# Designing a minibinder for a PhnB-like protein

The target is a PhnB-like domain-containing protein from Cryobacterium.

Target sequence: MYITNRQNDPPSGVVKLVGSRQVLCRDEGEIDAYWANLSHVPDSEQCGWCKDRFGISWQIIPENMADLTRRPEQIGVMMGQKKIVIEELENA

Starting binder sequence: MDRKELIEYILKLIKKFLKKLVEEIKKEGFDNPKVEKYLGTIQMLLTLLEWKIEREEEEEEEEEE

Here is the predicted structure of the unmutated complex.
Amino acid sequence: MYITNRQNDPPSGVVKLVGSRQVLCRDEGEIDAYWANLSHVPDSEQCGWCKDRFGISWQIIPENMADLTRRPEQIGVMMGQKKIVIEELENA
Amino acid sequence: MDRKELIEYILKLIKKFLKKLVEEIKKEGFDNPKVEKYLGTIQMLLTLLEWKIEREEEEEEEEEE
Repeated sequence: MYITNRQNDPPSGVVKLVGSRQVLCRDEGEIDAYWANLSHVPDSEQCGWCKDRFGISWQIIPENMADLTRRPEQIGVMMGQKKIVIEELENA
Repeated sequence: MDRKELIEYILKLIKKFLKKLVEEIKKEGFDNPKVEKYLGTIQMLLTLLEWKIEREEEEEEEEEE
């Protein structure tokens, strides 16, 4: 389908074609920006997942998450996070 | 820590949260914020598991570059 080319912000009415709901971010700044634009339902926030105003769930994670989760202690910290905070994983 | 042990640890966590998910649905139904949180945790653990497996393949191929 070729009509759904919209960039965008969490707009009402944007149709997501077969979509990865995973957003890979380079740093905390990108994570913070996407989280601020997408997260609309605080009770749904967990382990990088948030839900937008249309009920669509998004996973906002750093590109290097595999490097940040090499030890059980880091995974334990991650499971307690809502938005992923890279510094907390690095300091775990 | 051994990479195999880390993968097994992640699998154990997935099993734990799947059990929590089933128990929560039985007690409170699926219209419940905890169900979504357990799902989010499980989905993230699956993402990590997939990457750990892929990372293992990459390390074997990158032995010298």

Every structure and outcome here comes from a computer prediction, not a measurement.

## The polar contacts and hydrophobic face of helix 2

Binder K52, in helix 2, hydrogen bonds to the backbone of target A66 and T69 and to the T69 side chain. What does the swap K52T do?

Result: Predicted binding is about the same, and the starting binder remains the baseline, the design on which the next swap is made. The shorter threonine keeps no lasting contact with the target, which suggests that the lysine's hydrogen bonds add little.

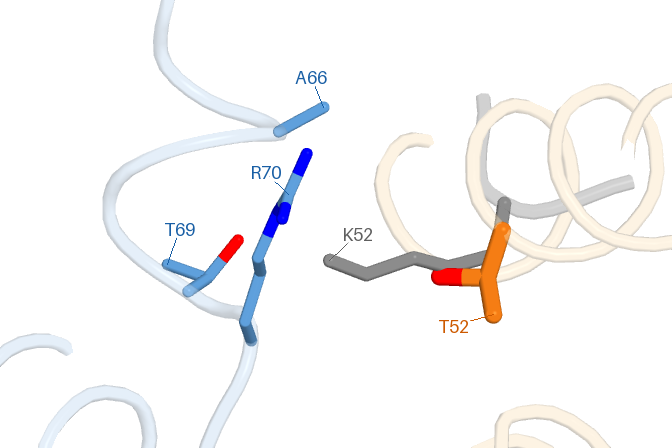
K52T beside target A66, T69 and R70, with the old side chain in gray, the new one in orange and target residues in blue. Each close-up shows one of several predicted models, with close polar atoms joined by dashes; the text counts only contacts that most of the models share.

Binder E36 forms a salt bridge with target K51. What happens when E36Q removes its charge?

Result: There is no real change in predicted binding, so the baseline stays. The glutamine only brushes target D43, S44 and K51. The lost bridge may be worth little because water competes for charged groups at a protein surface.

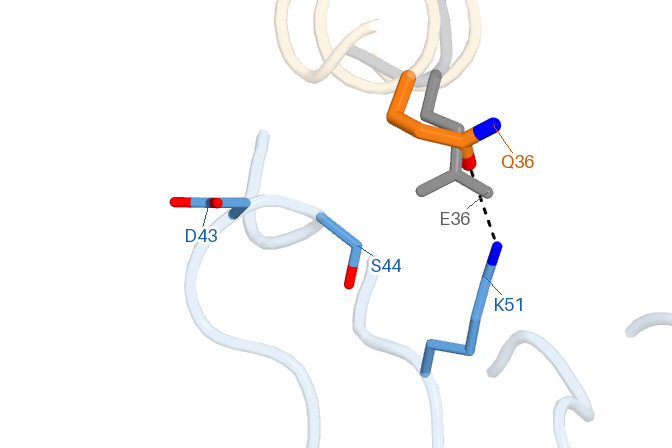
E36Q with target D43, S44 and K51.

Binder F17 rests on target M79, binder M44 on target C47, M65 and M78, and binder L48 on target T69 and M78. How does a design with F17Y, M44W and L48F fare?

Result: Predicted binding is far weaker, and the swaps are dropped. All three positions keep their partners, and the tryptophan adds target Q59, I61 and a hydrogen bond to the C47 backbone. However, binder T47 loses its hydrogen bond to target Q59, and binder W51 leaves target L24. The larger rings may crowd the interface, though no single swap can be blamed.

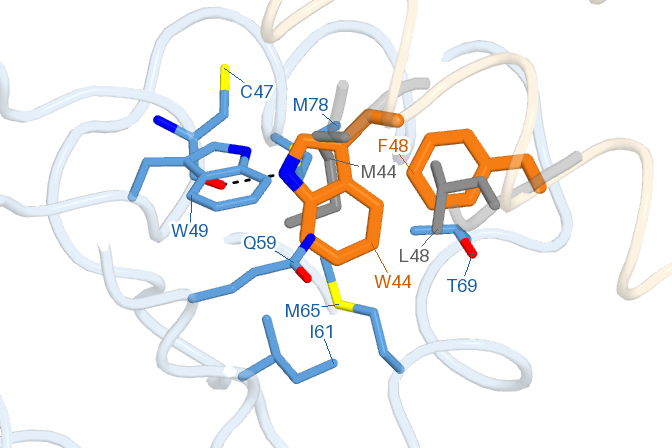
M44W and L48F among target C47, Q59, I61, M65, T69 and M78.

Binder L45 lies just within reach of target I75, M78 and M79. What is the effect of L45M?

Result: Predicted binding holds level, and the baseline keeps its leucine. Methionine settles more closely against all three target residues, but one flexible hydrophobic side chain seems to serve about as well as the other.

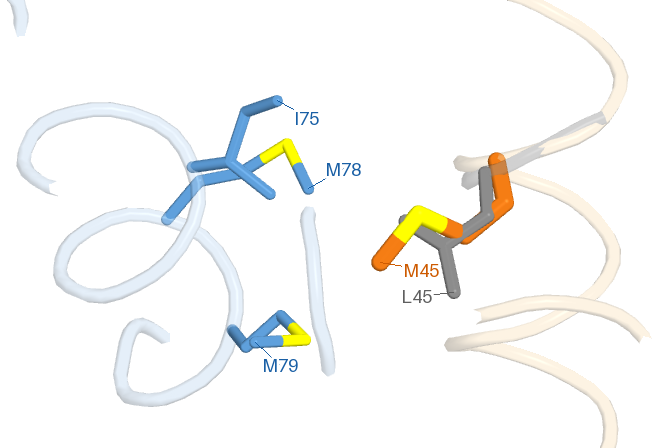
L45M against target I75, M78 and M79.

Binder L48 touches target T69 and M78, binder W51 covers target L24, I61, M65 and A66, and binder K52 bonds to target A66 and T69. What follows from combining L48R, W51I and K52R?

Result: The design has weaker predicted binding and is set aside. Binder R48 lies against target M65, T69 and M78, while the isoleucine only grazes target A66. Binder R52 keeps the backbone bonds but meets the like charge of target R70, and binder T47 loses its bond to target Q59. Poorly placed positive charge and the missing ring could both contribute.

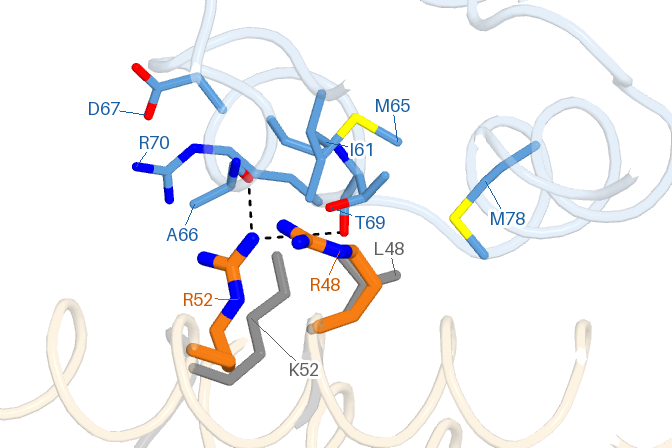
L48R and K52R near target M65, A66, T69, R70 and M78.

Binder L6 leans on target R70, binder L45 skims target I75, M78 and M79, and binder R55 sits near the like charge of target R70. What do L6W, L45Y and R55Q do together?

Result: Predicted binding is weaker, so none is kept. The tryptophan contacts target R70 and bonds to the T69 backbone, the tyrosine meets target M79, and the glutamine hardly reaches target A66. Binder I10 loses target I75, while binder K52 gives up its bond to target A66 and nears target R70. The two rings may shift the fit, but their effects cannot be separated from that of R55Q.

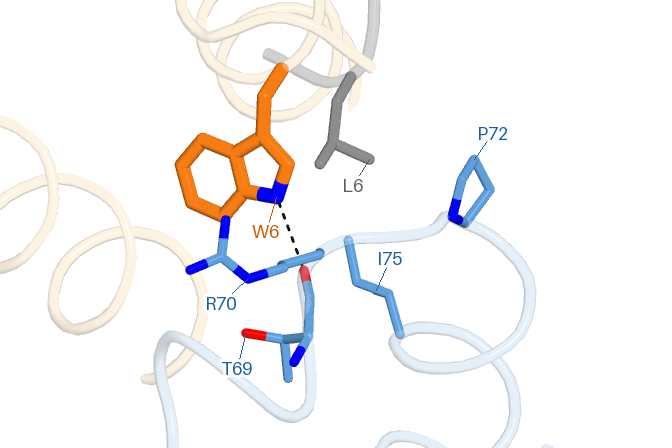
L6W with target T69, R70, P72 and I75.

The baseline still pairs binder E36 with target K51. What if E36K reverses the charge?

Result: Predicted binding is essentially unchanged, and glutamate stays. The lysine makes only a glancing contact with target D43. Together with E36Q, this suggests that the salt bridge is dispensable.

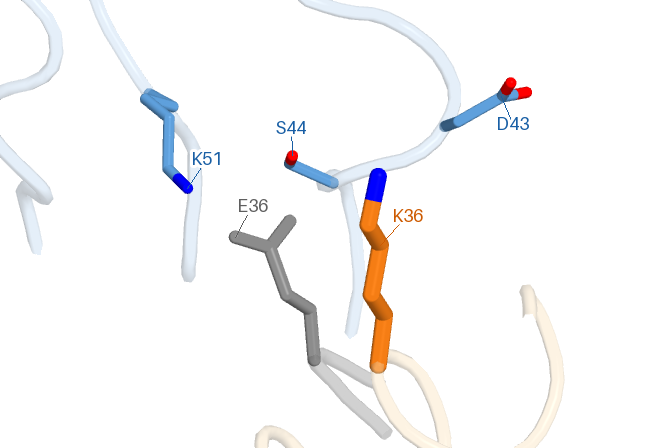
E36K near target D43, S44 and K51.

Binder W51 spans target L24, I61, M65 and A66. How does W51Y compare?

Result: Predicted binding is stronger, and this design becomes the baseline. Tyrosine keeps target I61, M65 and A66 but no longer reaches L24. A smaller aromatic ring may sit more comfortably on this hydrophobic patch, although the contacts alone do not explain the gain.

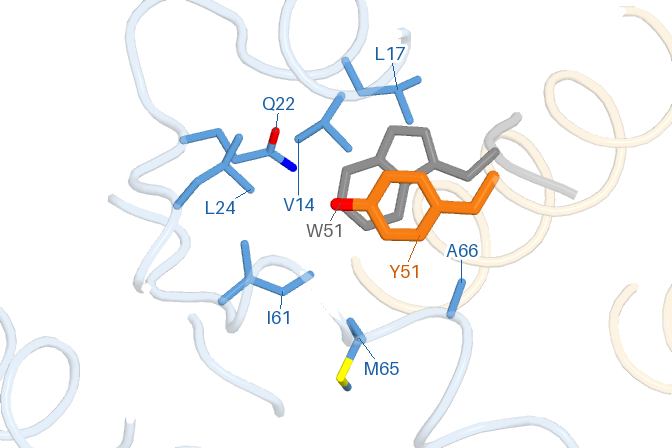
W51Y, with the old binder laid onto the new pose, near target L24, I61, M65 and A66.

## Along helix 1

Binder L13 lies against target M79. What comes of the more polar side chain introduced by L13H?

Result: The design is on a par with the baseline in predicted binding and is not adopted. Histidine still meets target M79. Binder T41 loses that residue, while binder L6 gains target R71 and P72. The position apparently tolerates some polarity.

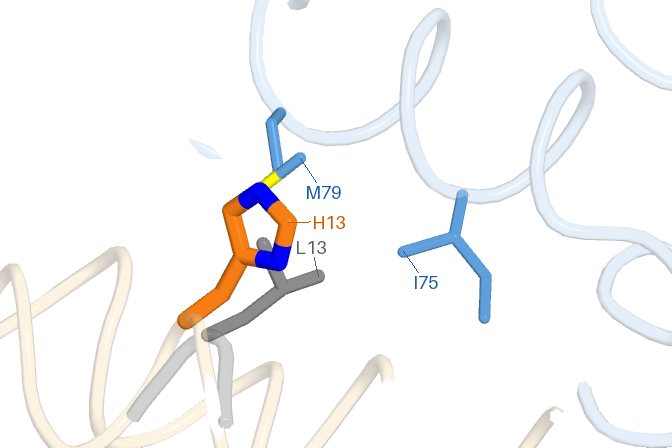
L13H beside target I75 and M79.

Binder R3, near the start of helix 1, has no consistent contact with the target. What does R3T do?

Result: The swap gives stronger predicted binding and joins W51Y in the baseline. Threonine has no lasting target contact either, so the contacts offer no explanation. An indirect effect on the helix is possible.

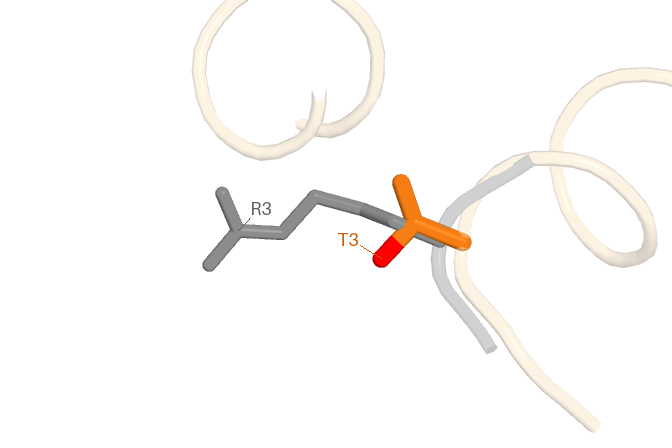
R3T, with no target residue close enough to be drawn.

## Around the target's strands and M79

Binder T47 hydrogen bonds to Q59 on a target strand. What happens when T47V replaces its hydroxyl with a methyl group?

Result: Predicted binding scarcely moves, and threonine is retained. Valine sits in loose contact with target Q22, Q59 and I61, and binder M44 loses its contact with target Q59. The hydrogen bond appears to offer little net benefit.

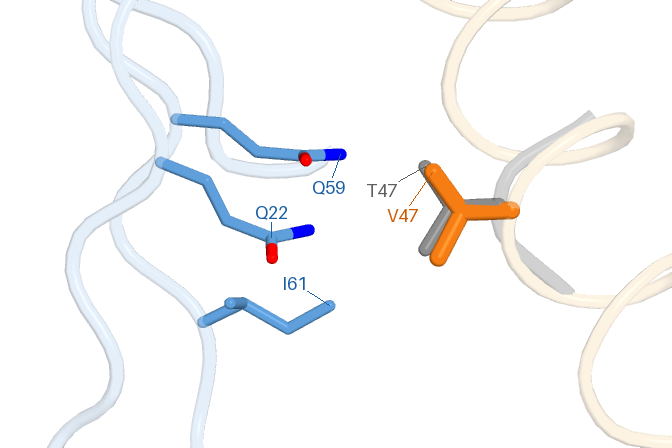
T47V facing target Q22, Q59 and I61.

In the current baseline, binder L45 nestles against target M79. How does L45S fare?

Result: Predicted binding is weaker, so leucine stays. Serine hardly reaches target M79, and binder L13 and F17 both lose their contacts with it. The leucine probably supports a hydrophobic cluster around this methionine that a small polar residue cannot maintain.

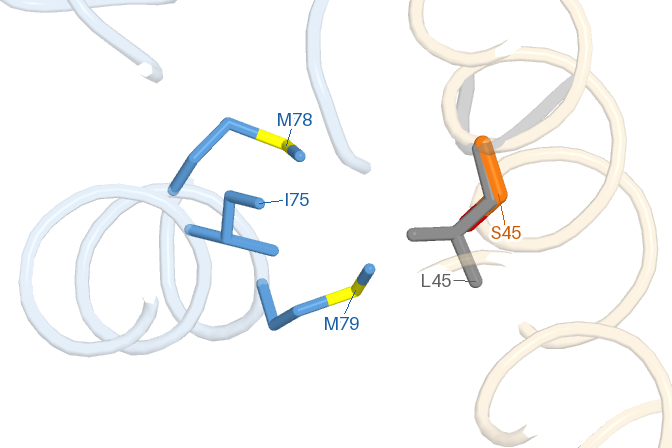
L45S with target I75, M78 and M79.

What if the same binder leucine, resting on target M79, is instead given a ring by L45H?

Result: Far weaker predicted binding leaves the baseline as it is. Histidine does contact target M79, binder L48 gains target M78, and binder R55 approaches the like charge of target R70. Since methionine is tolerated here and serine is not, the likely problem is polarity: histidine's ring nitrogens would find few partners in hydrophobic surroundings.

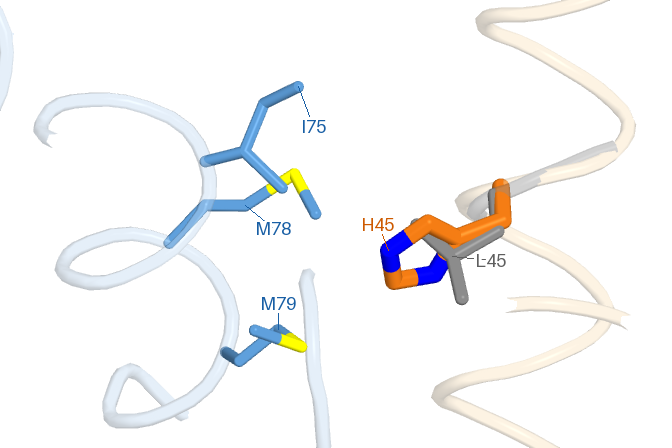
L45H beside target I75, M78 and M79.

Binder L13 also borders target M79. What is the effect of enlarging it with L13W?

Result: Predicted binding is much as before, and the swap is not carried forward. Tryptophan keeps the contact with target M79, binder T41 loses it, and binder L6 gains target I75. With histidine also accepted, binder position 13 seems more forgiving than position 45.

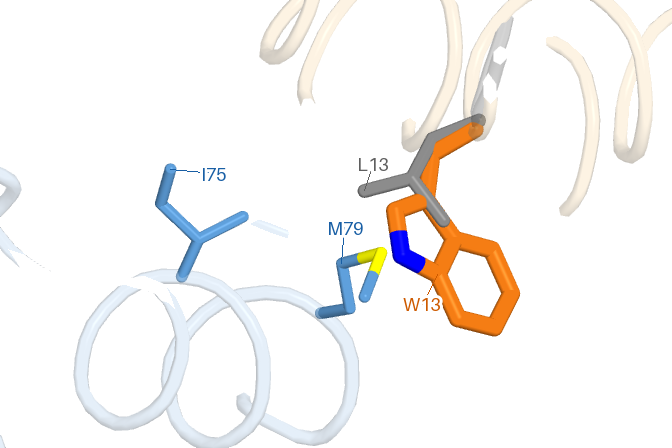
L13W next to target I75 and M79.

Binder Q43 lies against the ring of target W49. What does Q43M change?

Result: Predicted binding is neither stronger nor weaker to any clear degree, so glutamine remains. Methionine contacts the same tryptophan, suggesting that a side chain of about this length serves whether it is polar or not.

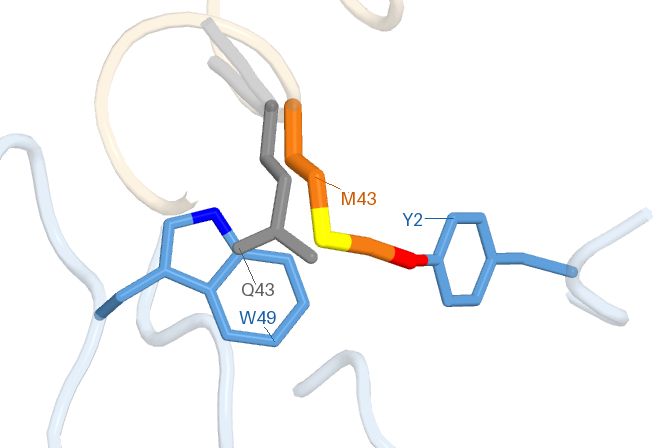
Q43M with target Y2 and W49.

## The target's D43 to C47 stretch and the length of helix 2

Binder P33 grazes target D43, binder T41 bonds to target Q46 and touches C47 and M79, and binder Y51 covers target I61, M65 and A66. How does a design with P33N, T41H and Y51A compare?

Result: Predicted binding is far weaker, and all three are discarded. The asparagine has no lasting contact, and the alanine only skims target A66. The histidine keeps target C47 and M79, bonding to the M79 backbone instead of Q46. Binder L13 loses target M79 and binder M44 loses target M65, despite gains such as a salt bridge from binder R55 to target D67. Removing the aromatic ring is a plausible cause, but it is not tested alone.

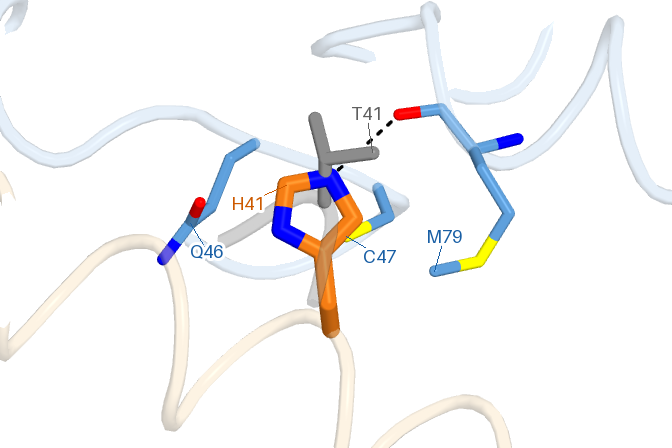
T41H among target Q46, C47 and M79.

Binder F17 rests on target M79, and binder G40 lightly touches target Q46, C47 and W49. Binder K37 bonds to the backbone of target E45 and contacts target Q46, near the like charge of target K82. What do F17V, K37R and G40N do together?

Result: Predicted binding is stronger, and all three enter the baseline. The arginine bonds to the backbone of target D43 and lies along D43, S44 and Q46. The asparagine bonds to the backbone of target S44 and meets Q46 and W49. The valine only brushes target M79, and binder T41 loses its bond to target Q46. Fuller coverage of this polar stretch may outweigh those losses, though the credit belongs to the set.

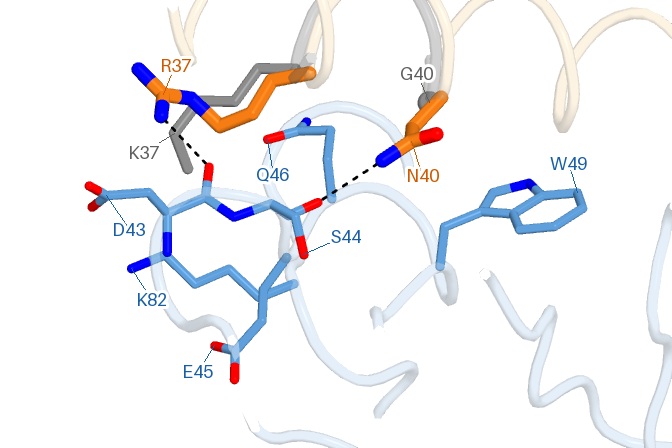
K37R and G40N along target D43, S44, E45, Q46, W49 and K82.

Binder T47 still hydrogen bonds to target Q59. What follows from T47L?

Result: With predicted binding about equal, the baseline is unchanged. Leucine makes only light contact with target Q22, Q59 and I61. Binder M44 loses target Q59 and I61, while binder T41 regains its bond to target Q46. As with valine, the hydroxyl at binder position 47 seems optional.

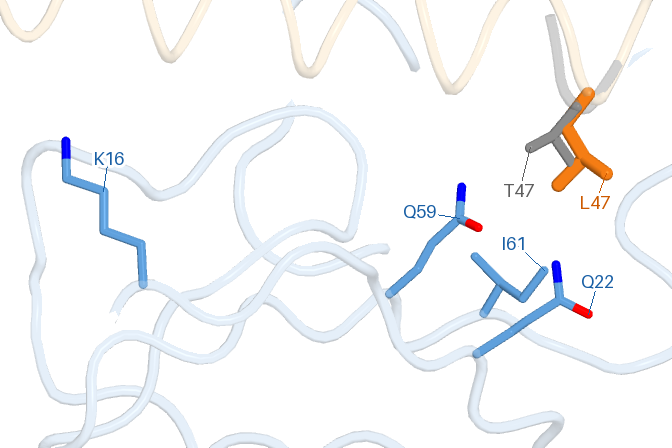
T47L near target K16, Q22, Q59 and I61.

Binder L13 touches target M79, binder R37 bonds to the backbone of target D43 and contacts D43, S44 and Q46, and binder L48 meets target T69. What happens with L13E, R37W and L48A?

Result: This design shows far weaker predicted binding and is not kept. The glutamate scarcely reaches target M79, and the alanine only grazes target T69. The tryptophan contacts and bonds to target Q46 but leaves D43 and S44, and binder E36 also loses target S44. Thinner contact at several sites may explain the drop, with each swap's share unknown.

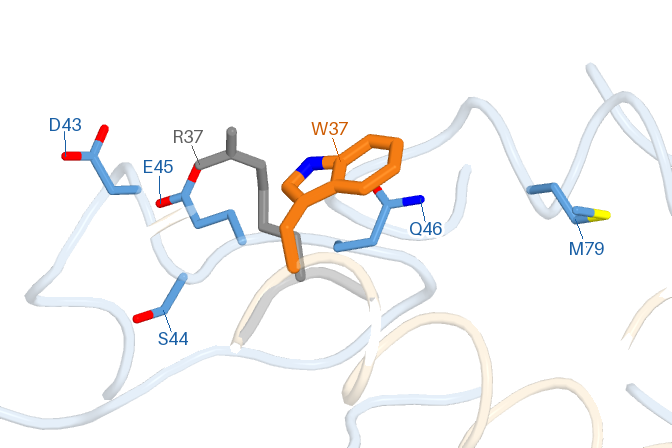
R37W with target D43, S44, E45, Q46 and M79.

## The whole interface

The best design overall carries R3T, F17V, K37R, G40N and W51Y. Its predicted binding is far stronger than that of the starting binder, and its interface is modelled with confidence.

Final binder sequence: MDTKELIEYILKLIKKVLKKLVEEIKKEGFDNPKVERYLNTIQMLLTLLEYKIEREEEEEEEEEE

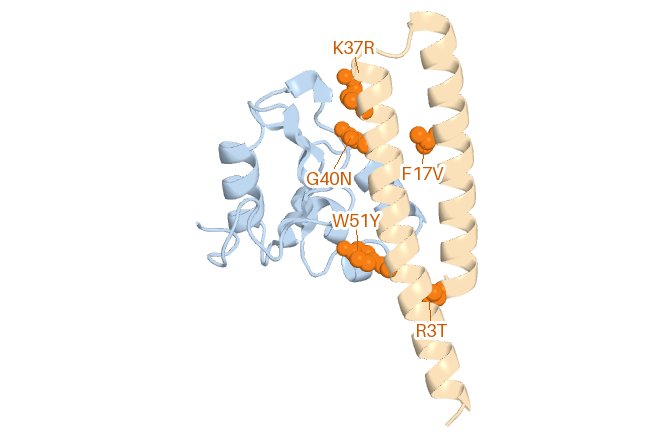
The final complex, with the target in pale blue, the binder in pale orange and the side chains that differ from the start as orange spheres.

The predictions favor a binder whose helix 2 lays a hydrophobic face across target C47, I61, M65, M78 and M79, with helix 1 alongside on target R70, P72, I75 and M79. The clearest preferences are for leucine or methionine at binder position 45 and for tyrosine over tryptophan at position 51. Binder M44 and L48 appear worth keeping, although they are changed only in combinations.

Toward target D43 to Q46, the predictions favor polar side chains that reach the target backbone, as binder R37 and N40 do in combination with V17. They also prefer threonine to arginine at binder position 3, for no reason visible in the contacts. Binder positions 13, 36, 43, 47 and 52 tolerate the single swaps tried, even where a salt bridge or hydrogen bond disappears.

The main thing to avoid is a polar side chain at binder position 45. Predicted binding is also weaker in combinations that put large rings at binder positions 44 and 48 or 6 and 45, charge or shorten position 48, or remove the aromatic ring at position 51.